Mutational analysis of an antibody Fv modelled against a fungal GSKIP domain-containing protein

The target is a GSKIP domain-containing protein from the fungus Auriculariales sp. MPI-PUGE-AT-0066, and the sequence used may represent one domain of it. The site spans an N-terminal helix, the loop and strands that follow, and a helical stretch nearer the C-terminus. All structures and binding outcomes here are computational predictions, with no assay behind them.

Target sequence: MSNPTFYRDELNRSLDEQASRVQSFVLTTSGISHAEARITTLEAYQLHVRVTVGGYEVLEINPPKDTDHFETLDDLLTARSPAYVEAGMSLLFAKLEQLRAEQKVSDEMHKDGAP

Starting Fv: VH: EVQLVESGGVLVKPGGSLKLSCAASGFIFSLYAMSWVRQTPEKRLEWVATIDKLGTSSYYTDDVKGRFTVSRDNARNNLFLQMSHLRSEDTGIYYCSRLQGNRGFAFWGRGTTLTVSS VL: DIQMTQSPTSLSVSVGETVTITCRISENFYEAVAWYQQKEGKSPQLLVYAADYLADGVPSRFSGSGSGTQYSLKINSLQSEDFGNYYCQHSDDLLSTFGGGTKVEIK

Predicted starting complex, target first:
């Protein structure tokens, strides 16, 4: 055991990476072998999640659970929040448009520099 | 780099109205919830309002409910605070801030000063 | 409403001293506490979030701690650039409350 906050830090990092695809989140409890958070989805309902060596799981009764564990937070939220998926597509689209705009600027500068 | 520039703060008489603006740049504005936070002359910080990234939900501190409306224009990267029925207690520096995950108010503008005085 | 009580209201200290500022919250919402520094004439800046994570670029002499209803910000070996105002903040579901602030000034 070399990192007593591994699960808390991993959960925080994973949620922070997906912060634009949920309404809000807060870390609740943690220990050497687990971490937990409350997530408010874009649908405005709450998921209570836990991460362990076995993966990610939902700890709430509503909505009903089908599987006990997910390998990643992305998988969990994809399964439980349709708006999370839609937000991900919107994020990807926005980033692609930004890259297209940057490529246009680069192309215009090469034209200006041509002899 | 993230830049937030507030404007519109002036001297207003009690009962008056005013609209504050915040121009955002250096990030994809529509991906982030945005907030207004004010600082009183006594240096206290008070959260005022938050609007979600799409502008579909807004949240207000109790003192301003019914008097203030936060809104955003994602096409032009602007955040707004429409204020009415202003009181002397609304006097302060108004900051706009970008929320960052569970980090609360990670980025702040320079503020714009509102004075409500007779 | 969440009530936050921040203490002390002010501190007069010398460079090199260790400072502890405390924030008490009326209701328990785990690890949703942040700390901010505001230097004279500047906007607030995030120091600590989620009770004990340092924000990017914040020196390691700053640390946050706490759980339940009580949280603390500690400044080890205070430097001259650390004088200013400090605020705790709690948030829940996009609602937010600040503590009353602590002025840290040179002795």
């Amino acid at each position: 055991m070399s990192n007593p906050t591994f699960y808390r830090d991993e959960l925080n990092r994973s949620l922070d990476e997906q912060a634009s695809r949920v309404q809000s989140f807060v870390l609740t409890t943690s220990g050497i072998s687990h971490a937990e958070a409350r997530i408010t989805t874009l649908e405005a309902y709450q998921l209570h999640v836990r991460v362990t060596v076995g993966g990610y799981e939902v700890l709430e009764i509503n909505p009903p659970k089908d599987t006990d564990h997910f390998e990643t937070l992305d998988d969990l939220l994809t399964a439980r929040s349709p708006a999370y998926v839609e937000a991900g597509m919107s994020l990807l689209f926005a980033k692609l448009e930004q890259l297209r705009a940057e490529q246009k600027v680069s192309d215009e500068m090469h034209k200006d520099g041509a002899p | 780099e993230v830049q937030l520039v507030e404007s519109g703060g002036v001297l207003v008489k009690p009962g008056g109205s005013l609209k504050l603006s915040c121009a955002a740049s250096g990030f994809i504005f529509s991906l982030y919830a945005m907030s207004w936070v004010r600082q009183t002359p006594e240096k206290r910080l008070e959260w005022v309002a938050t609007i979600d990234k799409l502008g579909t939900s807004s949240y207000y501190t109790d003192d301003v409910k019914g008097r203030f409306t936060v809104s955003r224009d994602n096409a032009r990267n602007n955040l707004f605070l429409q204020m009415s029925h202003l009181r002397s207690e609304d006097t302060g520096i108004y900051y706009c801030s970008r929320l960052q995950g569970n980090r609360g108010f990670a980025f702040w503008g320079r503020g714009t000063t509102l004075t409500v005085s007779s | 409403d969440i009530q936050m009580t921040q203490s002390p209201t002010s501190l007069s200290v010398s460079v090199g001293e260790t400072v502890t500022i405390t924030c008490r919250i009326s209701e328990n919402f785990y690890e949703a506490v942040a700390w901010y520094q505001q230097k004279e004439g500047k906007s607030p800046q995030l120091l600590v979030y989620a009770a004990d994570y340092l924000a990017d670029g914040v020196p390691s002499r700053f640390s946050g701690s706490g759980s339940g209803t009580q949280y603390s910000l500690k400044i080890n070996s205070l430097q001259s650039e650390d004088f200013g105002n400090y605020y705790c903040q709690h948030s829940d579901d996009l609602l937010s409350t600040f503590g009353g602030g602590t002025k840290v000034e040179i002795k």

Residues are numbered sequentially along each chain. Each design is compared with the parent sequence, meaning the best design up to that point.

The first design combines light-chain E31L and A32N in CDR-L1, where E31 forms a salt bridge with target R8 and A32 grazes target V26. The modelled interaction gets stronger, and both mutations enter the parent sequence. L31 makes a backbone-to-backbone hydrogen bond with target L27, and N32 packs against V26. Closer engagement of this strand may outweigh the loss of the salt bridge and of a hydrogen bond from heavy-chain Y59 to target Q23.

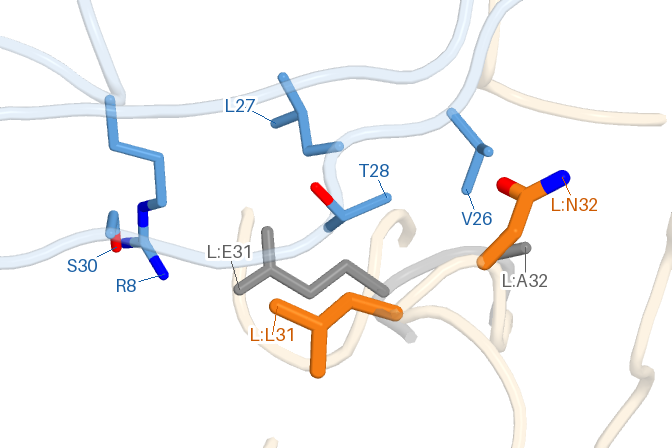
Light-chain E31L and A32N beside target R8, V26, L27 and T28, with old side chains in gray, new ones in orange and target residues in blue. Here and below, any dashes link polar atoms that lie close in one sampled model; the text counts only contacts that most of the models share.

Heavy-chain G101L is next paired with light-chain D93S. G101, in CDR-H3, lies lightly against target A19 and F25, while D93, in CDR-L3, hydrogen bonds to target S24 and T40. The modelled interaction becomes much weaker, and the Fv cannot be placed reliably. Leucine may crowd a space suited to glycine, or serine may be too short to replace the carboxylate.

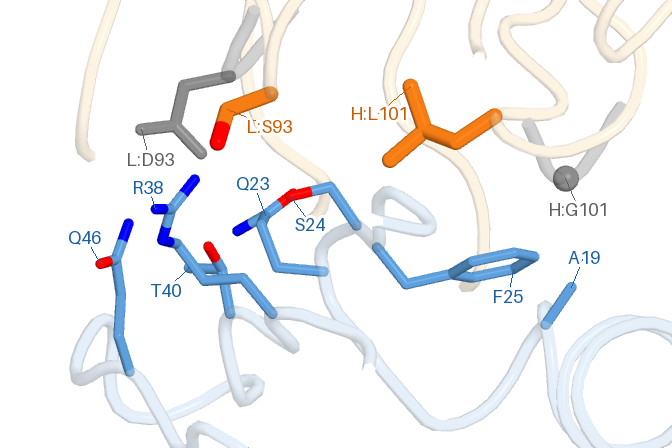
Light-chain D93S and heavy-chain G101L with target A19, S24, F25 and T40.

Heavy-chain D52N alters a CDR-H2 residue with no persistent target contact, and the accompanying light-chain L31G replaces the leucine whose backbone bonds to target L27. The result is a stronger modelled interaction, and both are carried forward. N52 makes no lasting contact either, and G31 only brushes target V26. Light-chain Y30 trades packing on target R38 for a hydrogen bond from its backbone, while light-chain D93 loses its bond to target T40. Glycine may let CDR-L1 settle differently, although the mutations cannot be credited separately.

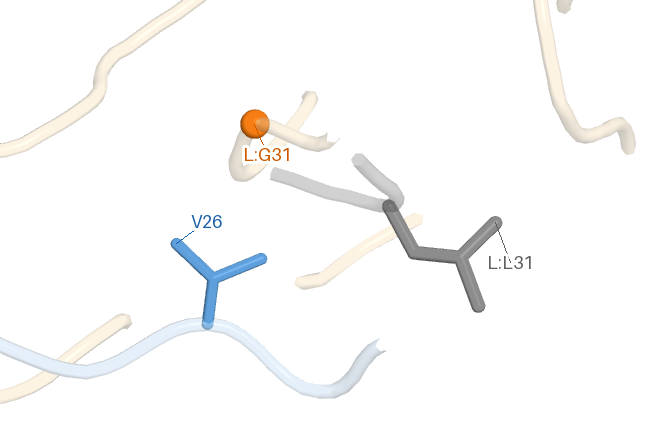
Light-chain L31G near target V26, with the old binder superimposed on the new pose.

Light-chain Y30W and G31L then alter the same loop. Y30 rests on target T28 and bonds through its backbone to R38, and G31 skims V26. Here the modelled interaction weakens. W30 packs against target V26, T28 and R38, and L31 restores the backbone bond to L27, but light-chain N32 loses the hydrogen bond it makes to the target F25 backbone in the parent sequence. The added packing may be worth less than that polar contact.

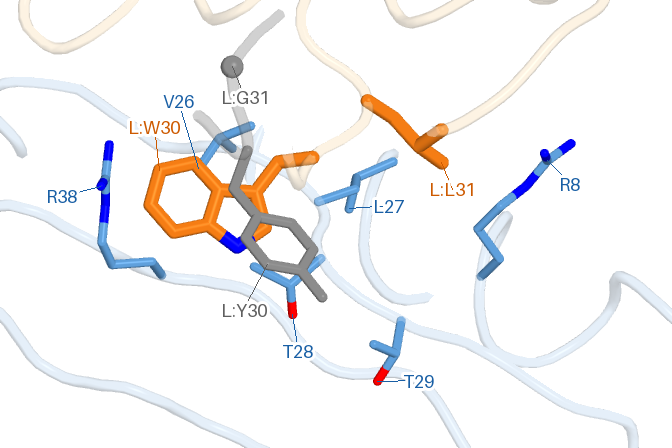
Light-chain Y30W and G31L with target V26, L27, T28 and R38.

In the design carrying light-chain F29L and D93I, F29 has no regular contact to give up, whereas D93 now hydrogen bonds to target Q23 and packs against T40. A far weaker modelled interaction follows, with no dependable binding geometry. Isoleucine cannot make side-chain hydrogen bonds to this polar patch, though F29L could also disturb the shape of CDR-L1.

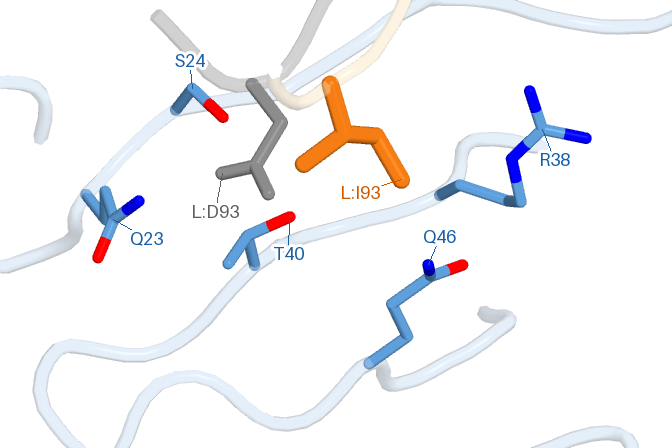
Light-chain D93I with target Q23, S24 and T40.

Light-chain G31R and Y49D replace residues in only marginal contact, G31 with target V26 and the framework residue Y49 with target N12. The modelled interaction weakens sharply, and the complex is left undefined. Charge offers a possible explanation, since arginine would lie near target R8, and aspartate near a helix bearing target D9 and D16.

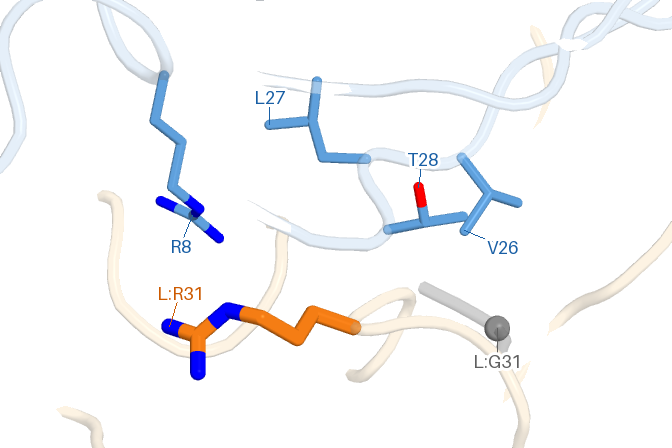
Light-chain G31R near target R8, V26 and L27, with the variant superimposed on the earlier pose.

Light-chain Y49I again changes the tyrosine that grazes target N12, this time with light-chain D93R, which replaces the aspartate contacting target Q23 and T40. The modelled interaction is much weaker, and no credible pose emerges. Arginine reverses the charge not far from target R38, which may be unfavorable, but losing Y49 could matter as well.

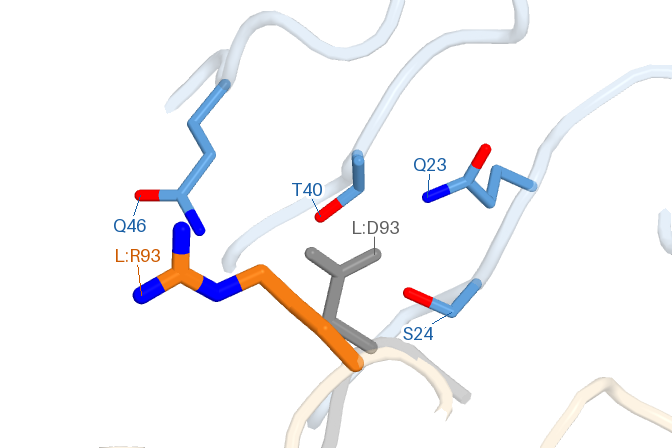
Light-chain D93R near target Q23, S24 and T40, with the variant superimposed on the earlier pose.

Heavy-chain N102S is tested alone. This CDR-H3 asparagine hydrogen bonds to target N12 and packs against F25. With serine, the modelled interaction gets far weaker. S102 keeps those contacts and adds side-chain and backbone hydrogen bonds to target D16, while light-chain D93 stops packing on target T40. The contacts do not explain so large a decline.

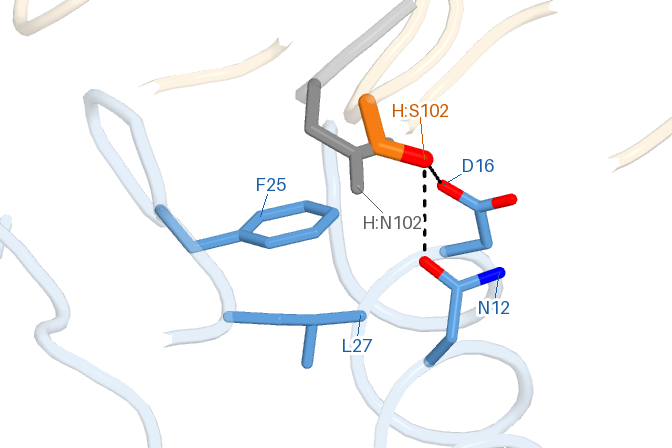
Heavy-chain N102S with target N12, D16 and F25.

Heavy-chain I28M, at a CDR-H1 position without consistent contact, is combined with light-chain N32Y, which replaces the asparagine that bonds to the target F25 backbone and packs on V26. The pair greatly weakens the modelled interaction and leaves the pose uncertain. A tyrosine ring is probably ill suited to a position where a compact amide meets the strand backbone.

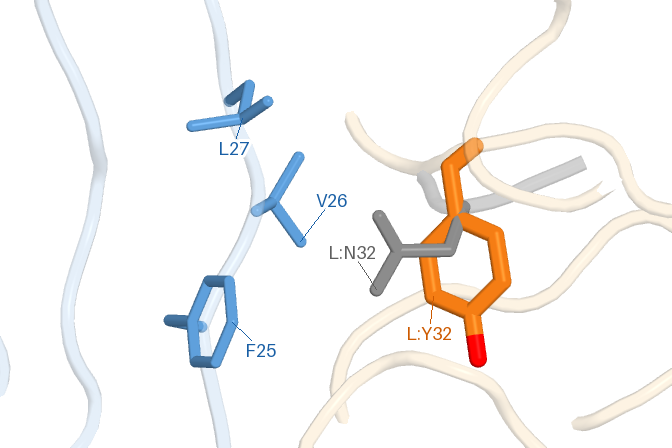
Light-chain N32Y near target F25, V26 and L27, with the variant superimposed on the earlier pose.

The following design joins heavy-chain I28T, at that same non-contacting position, to light-chain G31Y, at the glycine skimming target V26. Its modelled interaction is weaker. T28 of the heavy chain stays clear of the target, while Y31 packs on target L27 and T28. Light-chain Y30 loses its backbone bond to target R38, and light-chain N32 its bond to target F25. As in the design with W30 and L31, bulk in CDR-L1 appears to displace neighboring hydrogen bonds.

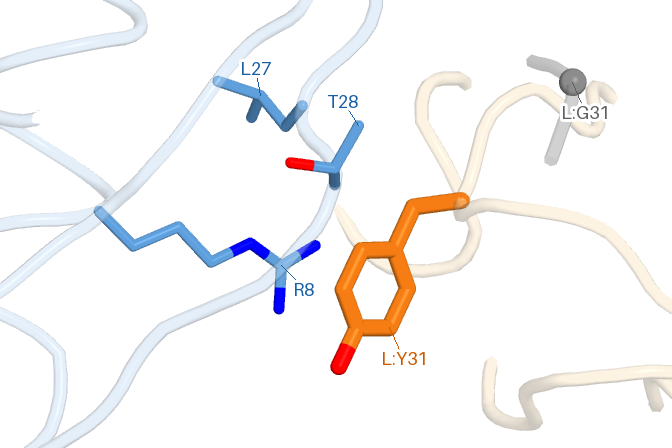
Light-chain G31Y with target R8, L27 and T28, with the old binder superimposed on the new pose.

Light-chain F29Y and N32L change a residue without sustained contact and the asparagine that engages target F25 and V26. The modelled interaction loses much of its strength, and no pose is well supported. Leucine is close to asparagine in size but nonpolar, suggesting that filling the space is insufficient, although F29Y may contribute.

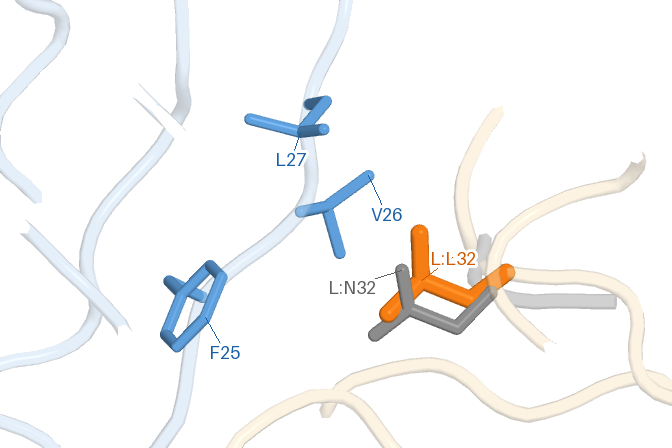
Light-chain N32L near target F25, V26 and L27, with the variant superimposed on the earlier pose.

Light-chain N32S changes only that asparagine, with its bond to the target F25 backbone and its packing on V26. This mutation alone makes the modelled interaction far weaker and the placement unreliable. Serine is polar but shorter, so the position seems to need the reach and geometry of the amide.

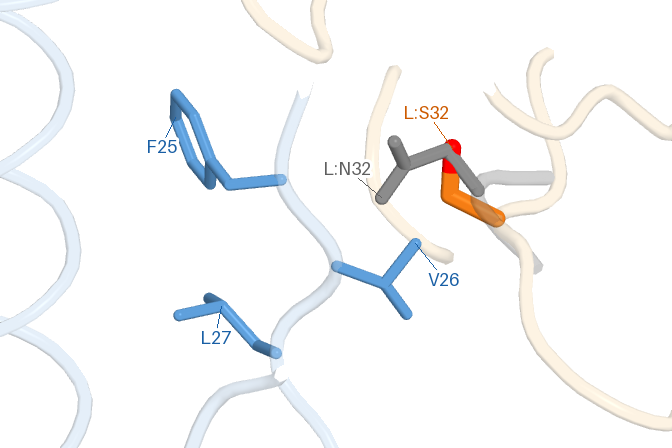
Light-chain N32S near target F25, V26 and L27, with the variant superimposed on the earlier pose.

Heavy-chain K53Y replaces a CDR-H2 lysine that hydrogen bonds to the target S20 backbone and lies against L42. The modelled interaction strengthens, and the mutation joins the parent sequence. Y53 gives up the hydrogen bond but still packs on L42. Nearby, heavy-chain I28 comes to rest on target L91 and A94, and heavy-chain L31 on target A87. The aromatic ring probably suits this nonpolar surface better than a charged lysine and may help seat CDR-H1 against the helix.

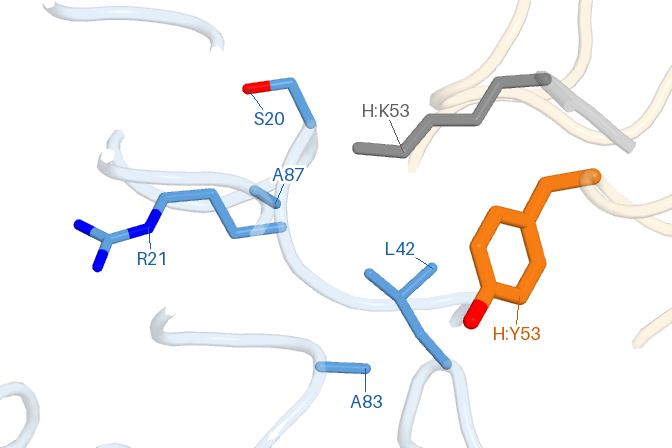
Heavy-chain K53Y with target S20, L42, A83 and A87.

Heavy-chain Y32H and light-chain N32D are introduced together. The tyrosine packs on target S20, and the asparagine bonds to the target F25 backbone. This combination gives a weaker modelled interaction. H32 retains the S20 contact, but D32 only skirts target F25, V26 and L27. Aspartate has the shape of asparagine without its hydrogen bond donor, which plausibly accounts for the lost bond.

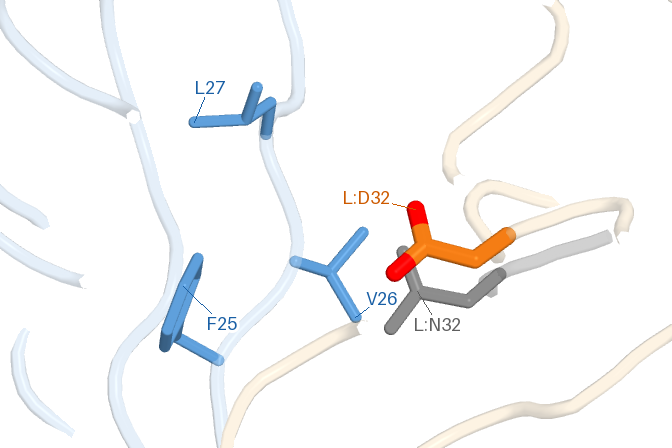
Light-chain N32D with target F25, V26 and L27.

Heavy-chain G101D is paired with light-chain Y53M. G101 lightly touches target A19, Q23, S24 and F25, whereas Y53, in CDR-L2, hydrogen bonds to target R8 and D9 and packs on R8, N12 and L27. The modelled interaction gets much weaker, with no convincing pose. Methionine lacks both the ring and the hydroxyl, and aspartate may put a charge in a confined space, so either could be responsible.

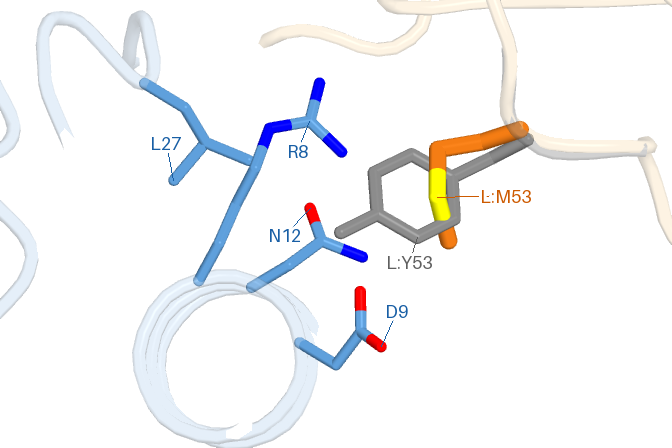
Light-chain Y53M near target R8, D9, N12 and L27, with the variant superimposed on the earlier pose.

Heavy-chain G101L and N102W enlarge adjacent CDR-H3 residues, the glycine lying over target A19 and Q23 to F25, and the asparagine contacting N12 and F25. A steep weakening of the modelled interaction results, and the Fv has no settled position. The loop tip probably lacks room for this much bulk.

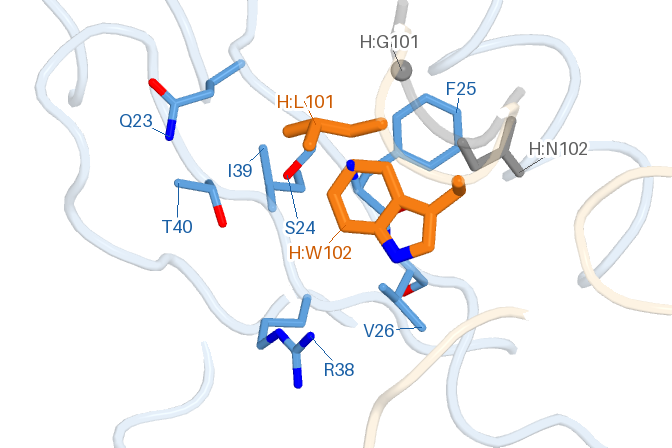
Heavy-chain N102W and G101L near target Q23, S24, F25 and V26, with the variant superimposed on the earlier pose.

Heavy-chain N102G removes the side chain that bonds to target N12 and packs on F25. The modelled interaction is again far weaker, and the pose is unresolved. Together with the serine and tryptophan designs, this suggests a specific fit for asparagine between the target's helix and strand.

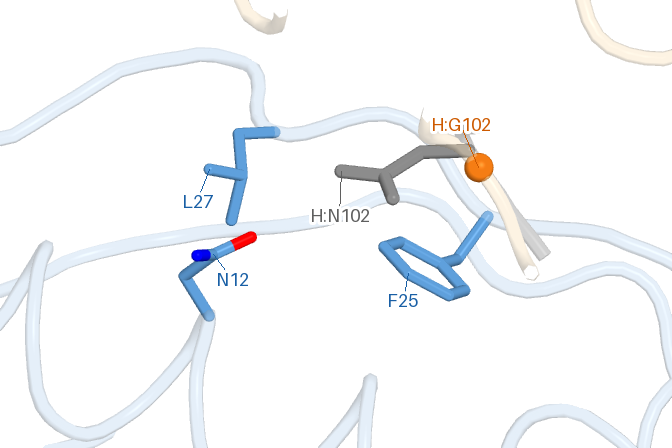
Heavy-chain N102G with target N12, F25 and L27.

Heavy-chain Q100Y replaces a CDR-H3 glutamine resting on target A19. The modelled interaction is essentially unchanged, and the parent sequence keeps glutamine. Y100 preserves the packing and hydrogen bonds to the target D16 backbone, while heavy-chain Y32 gains a bond to target S20. The position evidently accommodates a ring, but the added bonds bring no predicted advantage.

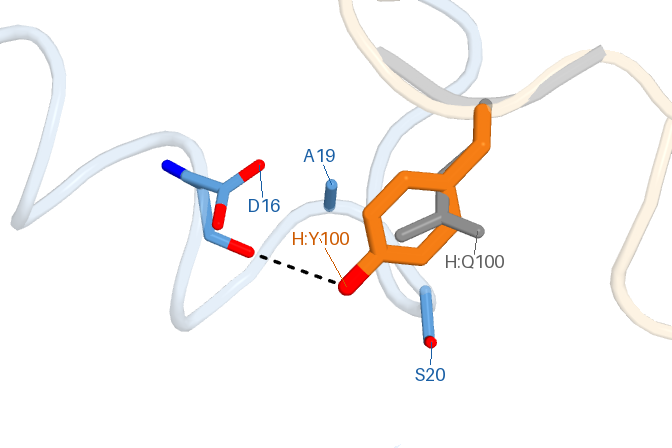
Heavy-chain Q100Y with target D16, A19 and S20.

The best design overall is therefore the one that introduced heavy-chain K53Y. It differs from the start by heavy-chain D52N and K53Y and light-chain E31G and A32N. Its modelled interaction is far stronger than that of the starting Fv, although the interface is predicted with only moderate confidence.

Final Fv: VH: EVQLVESGGVLVKPGGSLKLSCAASGFIFSLYAMSWVRQTPEKRLEWVATINYLGTSSYYTDDVKGRFTVSRDNARNNLFLQMSHLRSEDTGIYYCSRLQGNRGFAFWGRGTTLTVSS VL: DIQMTQSPTSLSVSVGETVTITCRISENFYGNVAWYQQKEGKSPQLLVYAADYLADGVPSRFSGSGSGTQYSLKINSLQSEDFGNYYCQHSDDLLSTFGGGTKVEIK

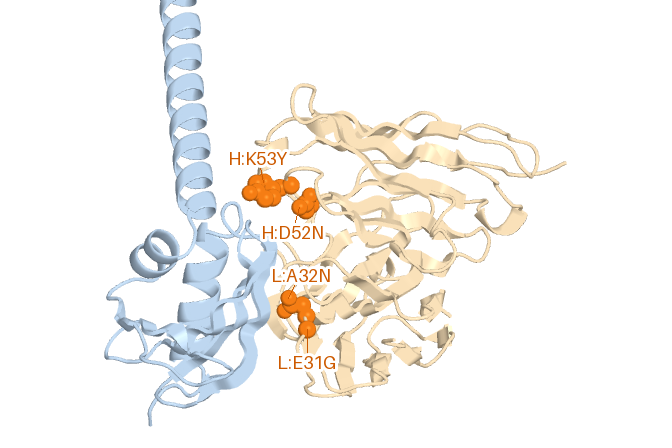
The final complex, with the target in pale blue, the binder in pale orange and side chains that differ from the start as orange spheres.

The predictions favor a binder that meets the center of this site with precisely sized amides: light-chain N32 at the target F25 backbone, and heavy-chain N102 between target N12 and F25. Single mutations support both. They also favor tyrosine at heavy-chain 53 against target L42, with nonpolar heavy-chain I28 and L31 on the helix bearing target A87, L91 and A94. Evidence from paired mutations, which is less decisive, supports glycine at light-chain 31 and heavy-chain 101, tyrosine at light-chain 30, 49 and 53, and aspartate at light-chain 93 facing target Q23, S24 and T40. Salt bridges from heavy-chain R103 to target D16, light-chain D52 to target R8 and light-chain D92 to target R38 persist from start to finish, though their importance is untested. The predictions disfavor added bulk or charge at either glycine, replacing either central asparagine even with a similar residue, and gaining packing at the expense of the hydrogen bond to the target's strand.